# Pairing with an Exposed Strand: A Minibinder for a Thiopurine S-Methyltransferase

## The site and its chemical problem

The target was the thiopurine S-methyltransferase of *Legionella jamestowniensis*, or possibly one domain of it. The site posed a mixed problem. A target strand running from Gln185 to Ile190 offered backbone groups that could pair with another strand. Around it lay greasy surface (Phe178, Ile190, Tyr31) broken up by charge: Lys30 and Lys212 were positive, Asp175 and Glu193 negative. A binder had to cover the first kind of surface without mismatching the second.

Target sequence: MSRVKQFWLDMWQEGKIPFHQKTVNTDLLKYWPCLNLSLGAKILLPLCGKSLDMLWLAKQGFHVFGIELSELAVQQFVEDNHLTMTKSTKSGVIYYSTEGIRISVSDIFQLNADLIPKVDAIYDRASLIALPASLRQSYVDICLQGLKSQGKILLKTMRYEDKHIEGPPFSVTSDEVFLLYGSCQTITCIKSEDSQSIDNECLFKQGVHQAKHEVWLIQK

The binder was a minibinder of 88 residues.

Starting sequence: MKKDVFIAVYFIREDGELYLTSITRVKNIDDEEIVEKLKEIEELLKKGLLSSDKMSDPDSKYLDPDNLIAEYRLEVGGKSYIIKVYEI

The predicted pose of the binder on its target:
Amino acid sequence: MSRVKQFWLDMWQEGKIPFHQKTVNTDLLKYWPCLNLSLGAKILLPLCGKSLDMLWLAKQGFHVFGIELSELAVQQFVEDNHLTMTKSTKSGVIYYSTEGIRISVSDIFQLNADLIPKVDAIYDRASLIALPASLRQSYVDICLQGLKSQGKILLKTMRYEDKHIEGPPFSVTSDEVFLLYGSCQTITCIKSEDSQSIDNECLFKQGVHQAKHEVWLIQK
Amino acid sequence: MKKDVFIAVYFIREDGELYLTSITRVKNIDDEEIVEKLKEIEELLKKGLLSSDKMSDPDSKYLDPDNLIAEYRLEVGGKSYIIKVYEI
């Protein structure tokens, strides 16, 4: 656990963030309406980094709650997007807040559950697949604890043939999604698409030349 | 009673080919609730809120013909779909 934490802090410090997109994720744009959420719905983005998807969700009228380990990532979110966010502290945890967005600077595995608001939905991109297999179930359990009854998840996963491949991003199979979210009422795969090329140089150098990108709609 | 099911939605192309567009696992559902889920799927299709894109290489182990318990045809917005329900 501490090695995973230190790895991600180091990646942010060194600017090694190949997962960051400079535009809003196209699967978010296409599939988020499938959740059919009311305006004002509360949305959790675990391990949110400086994702532009937070801005898009807020602009659509949702209330975004992000959890990010790296304060540097949050500061870059503020700077890159020319935001004015109020920094505050509650129960020893640092928050950055603006209209429609609040980001907790915290380790999601150590954050007091009372400090995670009950949310209507979760948007999971570059979060589950950032975690080694040993951490995925406890991560999912934490996320589900924060999700309201009948709450929904839009989850993006990636799978590839992986016998000697070092992530992140890690390969997360359909069977693993069904297992991890096994307590949920419904689990829908609504996209499964082959990539003909890999944008991740580290994975490419390890022999990953094709991956399957999947989008899941899950309801608790 | 209640059972766990997979619900597979197929778009029917003009040439008659079936494209799998989604697979849903649903826990603890009876026949009446399956009908309600089908109505929900139809409404999402009407609103354009459920994907009709072809899925690549779906894992056929979830869609075993020996477990098929129901099949429904839907027409939405001039497009034809088949929904197949498999008992787990």

In the starting model, the binder's second strand lay along the target's strand. The backbones of binder residues Ile23, Arg25 and Lys27 paired with target residues Cys189, Ile187 and Gln185. A long binder loop, roughly residues 48 to 62, reached the charged surroundings. Every structure here was computed, and each shift in binding was likewise a prediction, not a measurement; whether any of these designs truly binds is unknown.

## Asp175 and the patch around Ile190

The first mutant carried K61L. Lys61, in the binder's loop, had formed a salt bridge with the target's Asp175. The prediction showed no real change, and the template stayed as it was. Leu61 hardly reached Asp175, and the neighboring Tyr62 lost its hydrogen bond there too. Leucine cannot pair with a negative charge, so the salt bridge had probably been adding little.

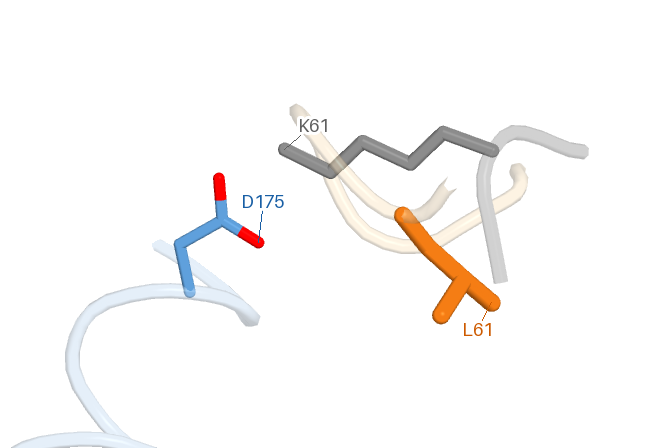
K61L beside the target's Asp175, with the old side chain in gray, the new one in orange and the target in blue. Throughout, dashed lines are the polar contacts of just the one model drawn; the text goes by what most predictions agree on, which may be fewer bonds.

Next came L50I, in the same loop, where Leu50 had only grazed the target's Cys34 and Ile190. This mutant came out ahead in the prediction and became the template. Ile50 now sat firmly against Ile190, joined by Leu44, and Ser22 gained a hydrogen bond to the backbone of Cys189. Asp53 lost its salt bridge with Lys30. Fuller nonpolar contact around Ile190 was the likely benefit.

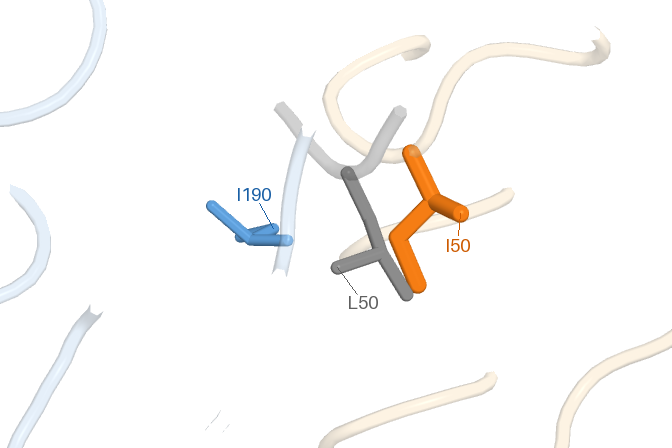
L50I at the target's Ile190, with the old binder laid onto the new pose.

One position back, the mutation was L49W. Leu49 had nestled against the target's Lys30 and Tyr31, and its backbone hydrogen-bonded to Tyr31. The modelled interaction got weaker, so the template kept its leucine. Trp49 covered Pro33, Cys34 and Ile190 instead, but the backbone bond to Tyr31 was gone, as was one from Gly48 to Lys30. The bulky ring had probably displaced the loop.

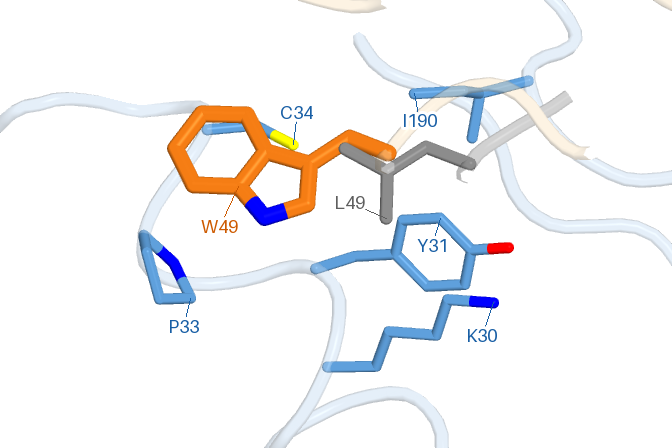
L49W among the target's Lys30, Tyr31, Pro33, Cys34 and Ile190.

## The paired strands, from Gln185 to Cys189

K27M moved the story to the binder's second strand. The side chain of Lys27 had hydrogen-bonded to the backbone of the target's Gly182, while its own backbone paired with Gln185. The prediction came out level, and the mutation was not carried forward. Met27 kept the backbone pairing and lost only the side-chain bond, which suggests that this bond contributed little.

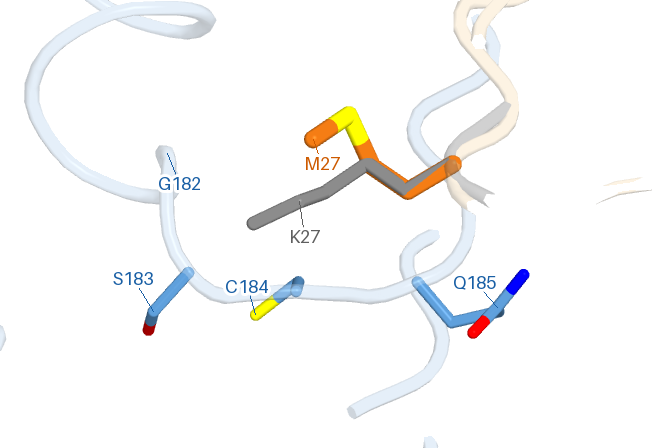
K27M near the target's Gly182, Ser183, Cys184 and Gln185.

The next mutant combined S22H and R25Q. Ser22 had hydrogen-bonded to the backbone of Cys189. Arg25 had covered Phe178, Gly182 and Ile187, with side-chain hydrogen bonds to the backbones of Gly182 and Cys184. The mutant fell far behind in the prediction and was dropped. His22 rested on Thr188 and Ile190; Gln25 kept its backbone pairing with Ile187 and its contact with Phe178, but not the side-chain bonds. A polar group left against Phe178 without those bonds was a plausible cost, though the pair could not show which mutation mattered.

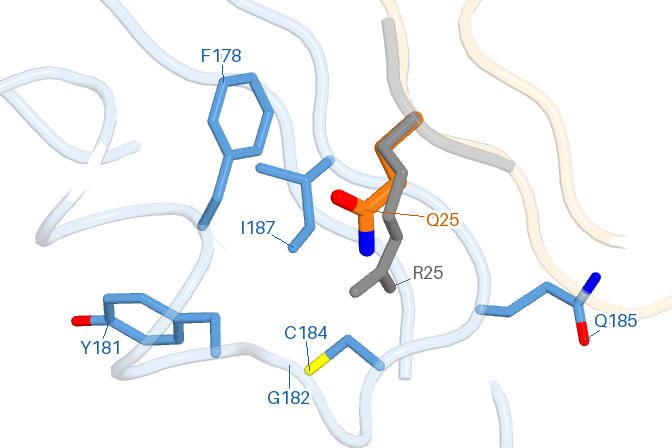
R25Q around the target's Phe178, Tyr181, Gly182, Cys184, Gln185 and Ile187.

## The loop from Cys189 to Glu193

I23L and M55F came together. Ile23 had touched Phe178 while its backbone paired with Cys189; Met55, in the loop, had leaned on Cys189. The prediction hardly moved, and the template stood. Leu23 kept the pairing but lost Phe178, whereas Phe55 spread across Cys189, Ile190, Lys191 and Ser192. Gain and loss may have cancelled.

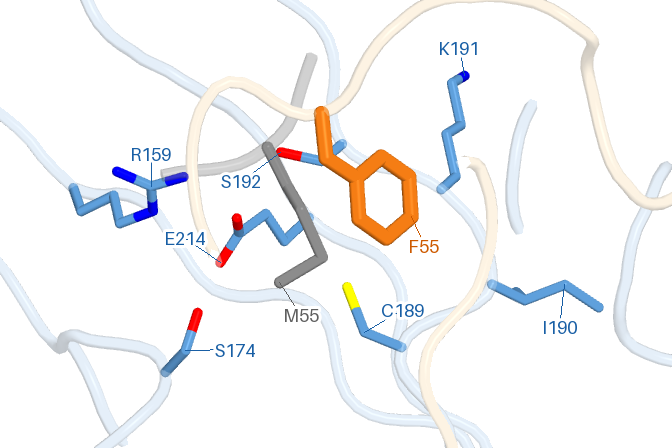
M55F near the target's Arg159, Ser174, Cys189, Ile190, Lys191, Ser192 and Glu214.

S56T was a smaller step. Ser56 had hydrogen-bonded to the target's Arg159 and rested against it. The predicted binding was about equal, so serine remained. Thr56 kept the hydrogen bond and leaned on Lys212 instead. Both residues carry a hydroxyl, which probably explains the similarity.

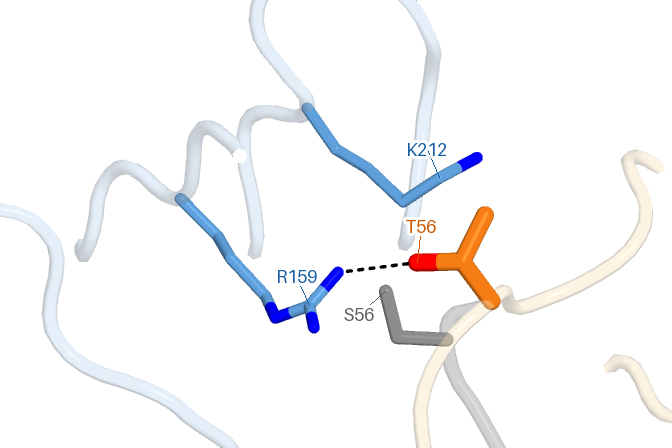
S56T between the target's Arg159 and Lys212.

Then D53N and D59G were made together. Asp53 had sat close to Glu193, and Asp59 close to Asp175, each an uncomfortable meeting of negative charges; the backbone of Asp59 also hydrogen-bonded to Asp175. Again the forecast was a tie, and neither mutation was kept. Asn53 made only slight contact with Ser192 and Glu193, and Gly59 had no lasting contact. Relief from repulsion may have been offset by the lost backbone bond.

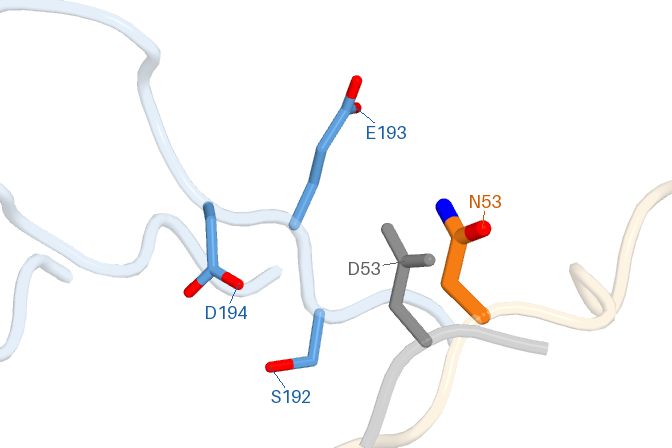
D53N near the target's Ser192, Glu193 and Asp194.

## Tyr31 at one end, Gln185 at the other

I23E was paired with L49M. Ile23 still touched Phe178 and paired with Cys189; Leu49 still held Lys30 and Tyr31. The mutant drew even with the template in the prediction and did not replace it. Glu23 kept both of its predecessor's contacts and added a hydrogen bond to Ser174, while Met49 kept all of leucine's and added Cys34. With the main contacts intact, little change was a reasonable result.

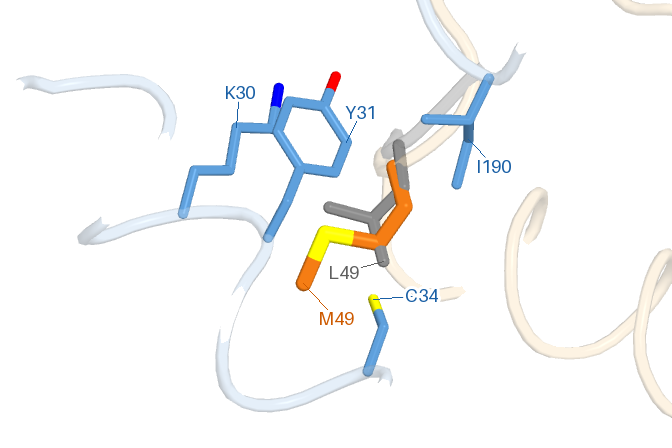
L49M near the target's Lys30, Tyr31, Cys34 and Ile190.

K27D returned to the strand, where Lys27 bonded to the backbone of Gly182 and paired with Gln185. This one came out behind in the prediction, and lysine stayed. Asp27 kept the backbone pairing but not the bond to Gly182. Methionine had lost that same bond without penalty, so the negative charge itself was the likelier culprit.

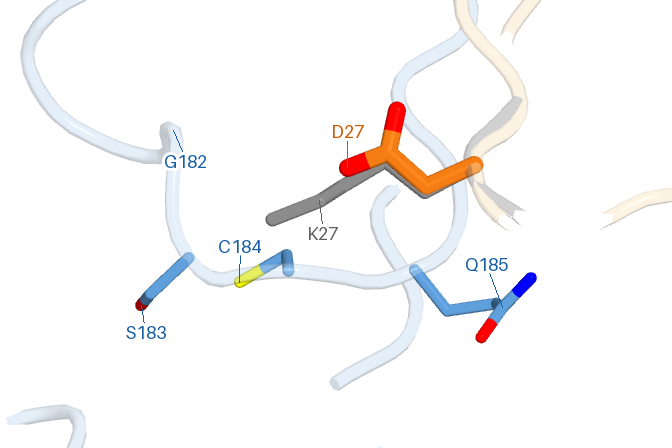
K27D near the target's Gly182, Ser183, Cys184 and Gln185.

## Cys189, Ile190 and the approach to Glu193

S22V and I50M formed the next mutant. Ser22 had its hydrogen bond to the backbone of Cys189, and Ile50 its contact with Ile190. The modelled interaction weakened, and both mutations were discarded. Val22 and Met50 each touched Ile190, but the Cys189 bond vanished and Leu44 came away from Ile190. The extra greasy contact evidently did not compensate, and the two effects could not be separated.

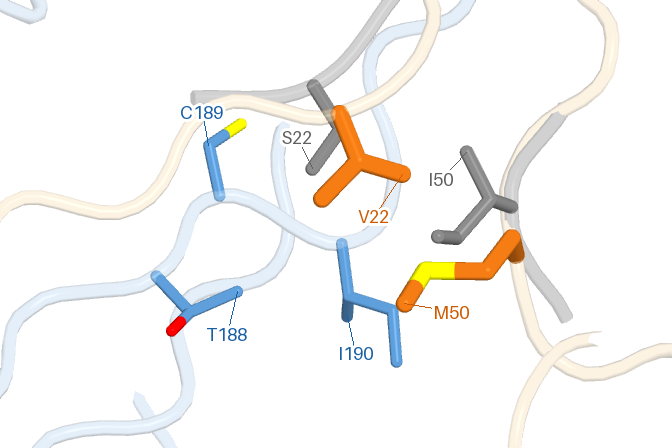
S22V and I50M near the target's Thr188, Cys189 and Ile190.

L38V and D53S followed. Leu38, on the binder's first helix, had no lasting contact with the target; Asp53 still faced Glu193. This mutant came out ahead in the prediction, and both mutations entered the template. Val38 remained out of contact, and Ser53 only brushed Ser192 and Glu193. Removing a like charge was a plausible reason, but the pair left open how much Val38 contributed.

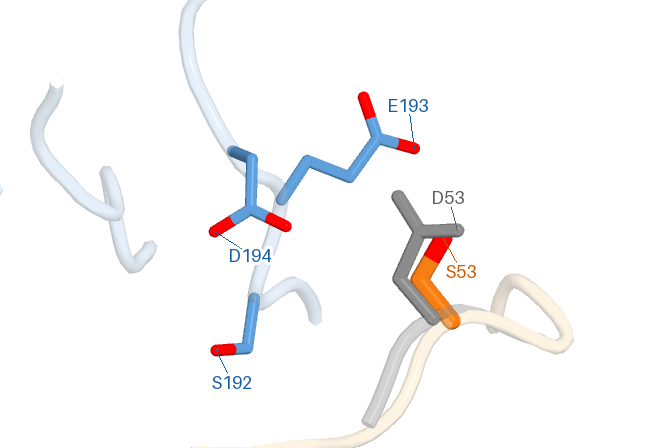
D53S near the target's Ser192, Glu193 and Asp194.

S22F came with D57L. Ser22 held the Cys189 backbone, while Asp57 merely skimmed Arg159 and Ser174. There was no clear movement in the prediction, and the template was unchanged. Phe22 lay against Thr188 and Ile190, and Leu57 made only faint contacts. The ring's nonpolar contact may have made up for the lost hydrogen bond.

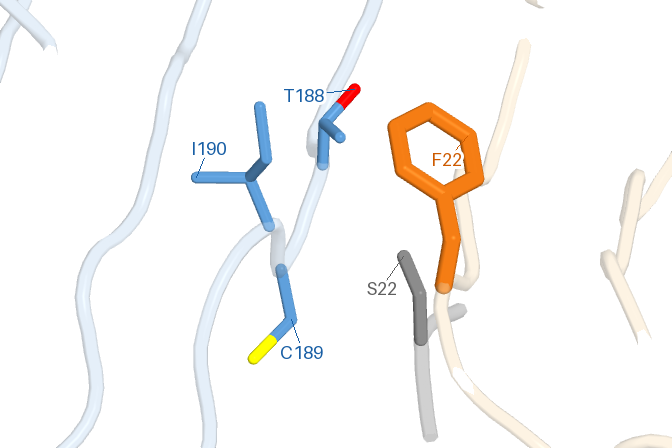
S22F near the target's Thr188, Cys189 and Ile190.

S22A then tested that serine alone, removing its hydroxyl and with it the bond to Cys189. The prediction was again about level, and serine stayed. Ala22 scarcely met Cys189 and Ile190, and both Ile23 and Tyr62 lost contact with Phe178. The serine's hydrogen bond, it seemed, was worth little by itself.

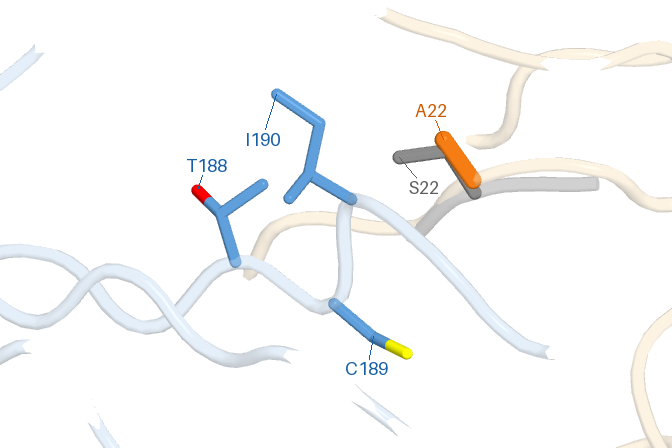
S22A near the target's Thr188, Cys189 and Ile190.

## Phe178, Gly182 and the neighboring backbone

R25L replaced a long charged side chain with a greasy one. Arg25 had covered Phe178 and Gly182 and hydrogen-bonded to the backbones of Gly182 and Cys184. The mutant came out behind in the prediction, so arginine was retained. Leu25 touched Phe178 and Ile187 and kept the pairing with Ile187, but the side-chain bonds were gone. Whether their loss set the result, this mutant alone could not say.

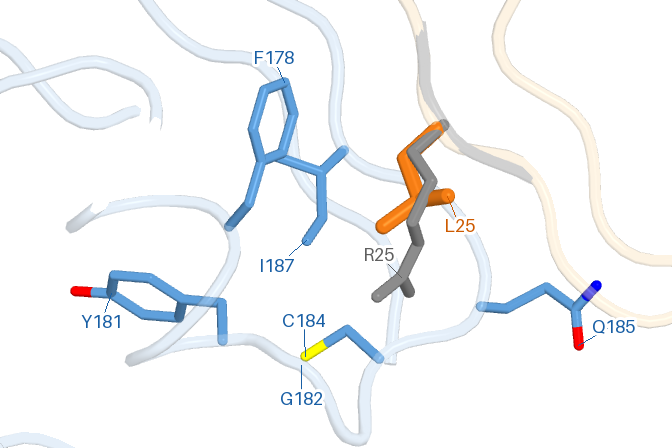
R25L around the target's Phe178, Tyr181, Gly182, Cys184, Gln185 and Ile187.

S22Q was joined by K54R. Ser22 had its Cys189 bond, and the backbone of Lys54 hydrogen-bonded to the target's Lys212. The modelled interaction became far weaker, and the template was kept. Gln22 rested on Thr188, Arg54 barely met Ser192, and Leu49 lost its hold on Tyr31. That last loss may have mattered, but the blame could not be divided.

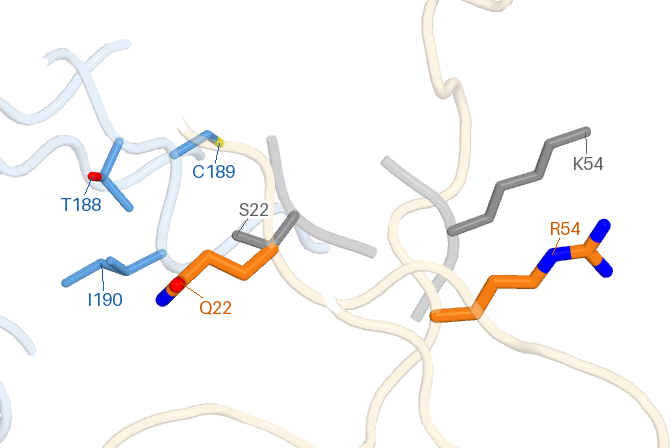
S22Q, from the mutant that also carried K54R, near the target's Thr188, Cys189 and Ile190.

K27R kept the positive charge at a position that bonded to Gly182 and paired with Gln185. The prediction was a draw, and lysine stayed. Arg27 preserved those contacts and added a hydrogen bond to the backbone of Ser183. Like charge in a like place probably explains the like result.

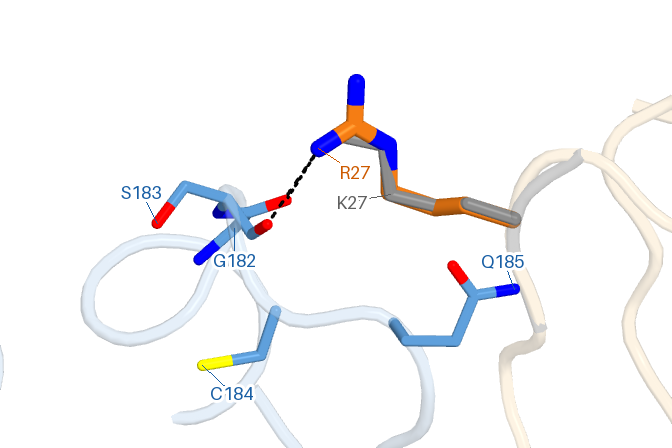
K27R near the target's Gly182, Ser183, Cys184 and Gln185.

R25I revisited Arg25, with its cover over Phe178 and Gly182 and its bonds to the backbones of Gly182 and Cys184. It came out ahead in the prediction and became the template. Ile25 kept Phe178 and the pairing with Ile187 while giving up the rest. Leucine had made similar contacts and fallen behind, so contacts alone do not explain the gain; isoleucine's branching close to the backbone, which often suits strands, may.

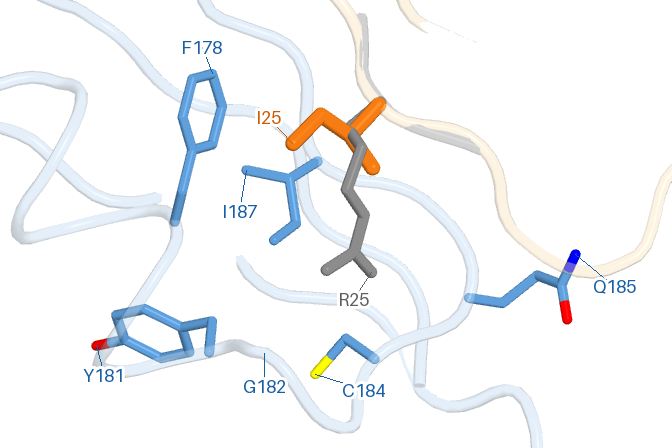
R25I around the target's Phe178, Tyr181, Gly182, Cys184, Gln185 and Ile187.

## The finished complex

The best design carried R25I, L38V, L50I and D53S, and came out far ahead of the starting binder in the prediction.

Final sequence: MKKDVFIAVYFIREDGELYLTSITIVKNIDDEEIVEKVKEIEELLKKGLISSSKMSDPDSKYLDPDNLIAEYRLEVGGKSYIIKVYEI

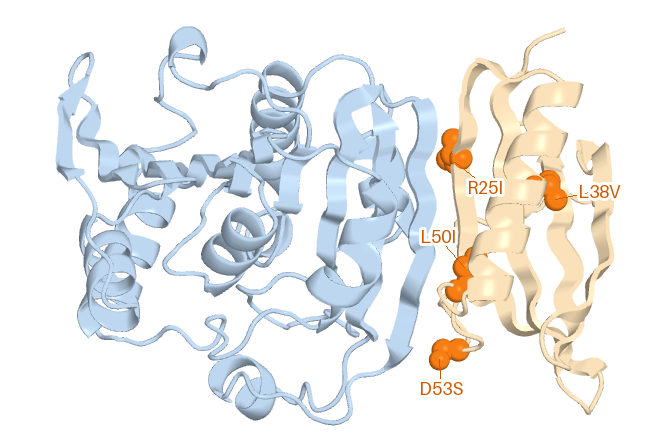
The whole final complex, with the target in pale blue, the binder in pale orange and the side chains that differ from the start as orange spheres.

## What this target wants from a binder

The predictions favor a strand laid along Gln185 to Cys189, with binder residues 23, 25 and 27 pairing through their backbones. That pairing survived in every mutant, including the poor ones, so it looks like a foundation rather than a guarantee.

Position 25, facing Phe178, favors isoleucine over arginine, and leucine is no substitute. Position 27 accepts lysine, arginine or methionine, but a negative charge is best avoided. Position 22 tolerates serine or alanine; histidine, glutamine and valine appeared only in weaker double mutants, so their own effects remain uncertain.

In the loop, position 50 favors isoleucine against Ile190. Position 49 favors a medium-sized nonpolar side chain, not tryptophan. All three mutants that lost its backbone bond to Tyr31 fell behind, a pattern worth respecting though not proof of cause. Near Glu193, a small uncharged residue at position 53 seems sensible, with the caveat that serine arrived alongside L38V. The salt bridge from position 61 to Asp175 appears dispensable.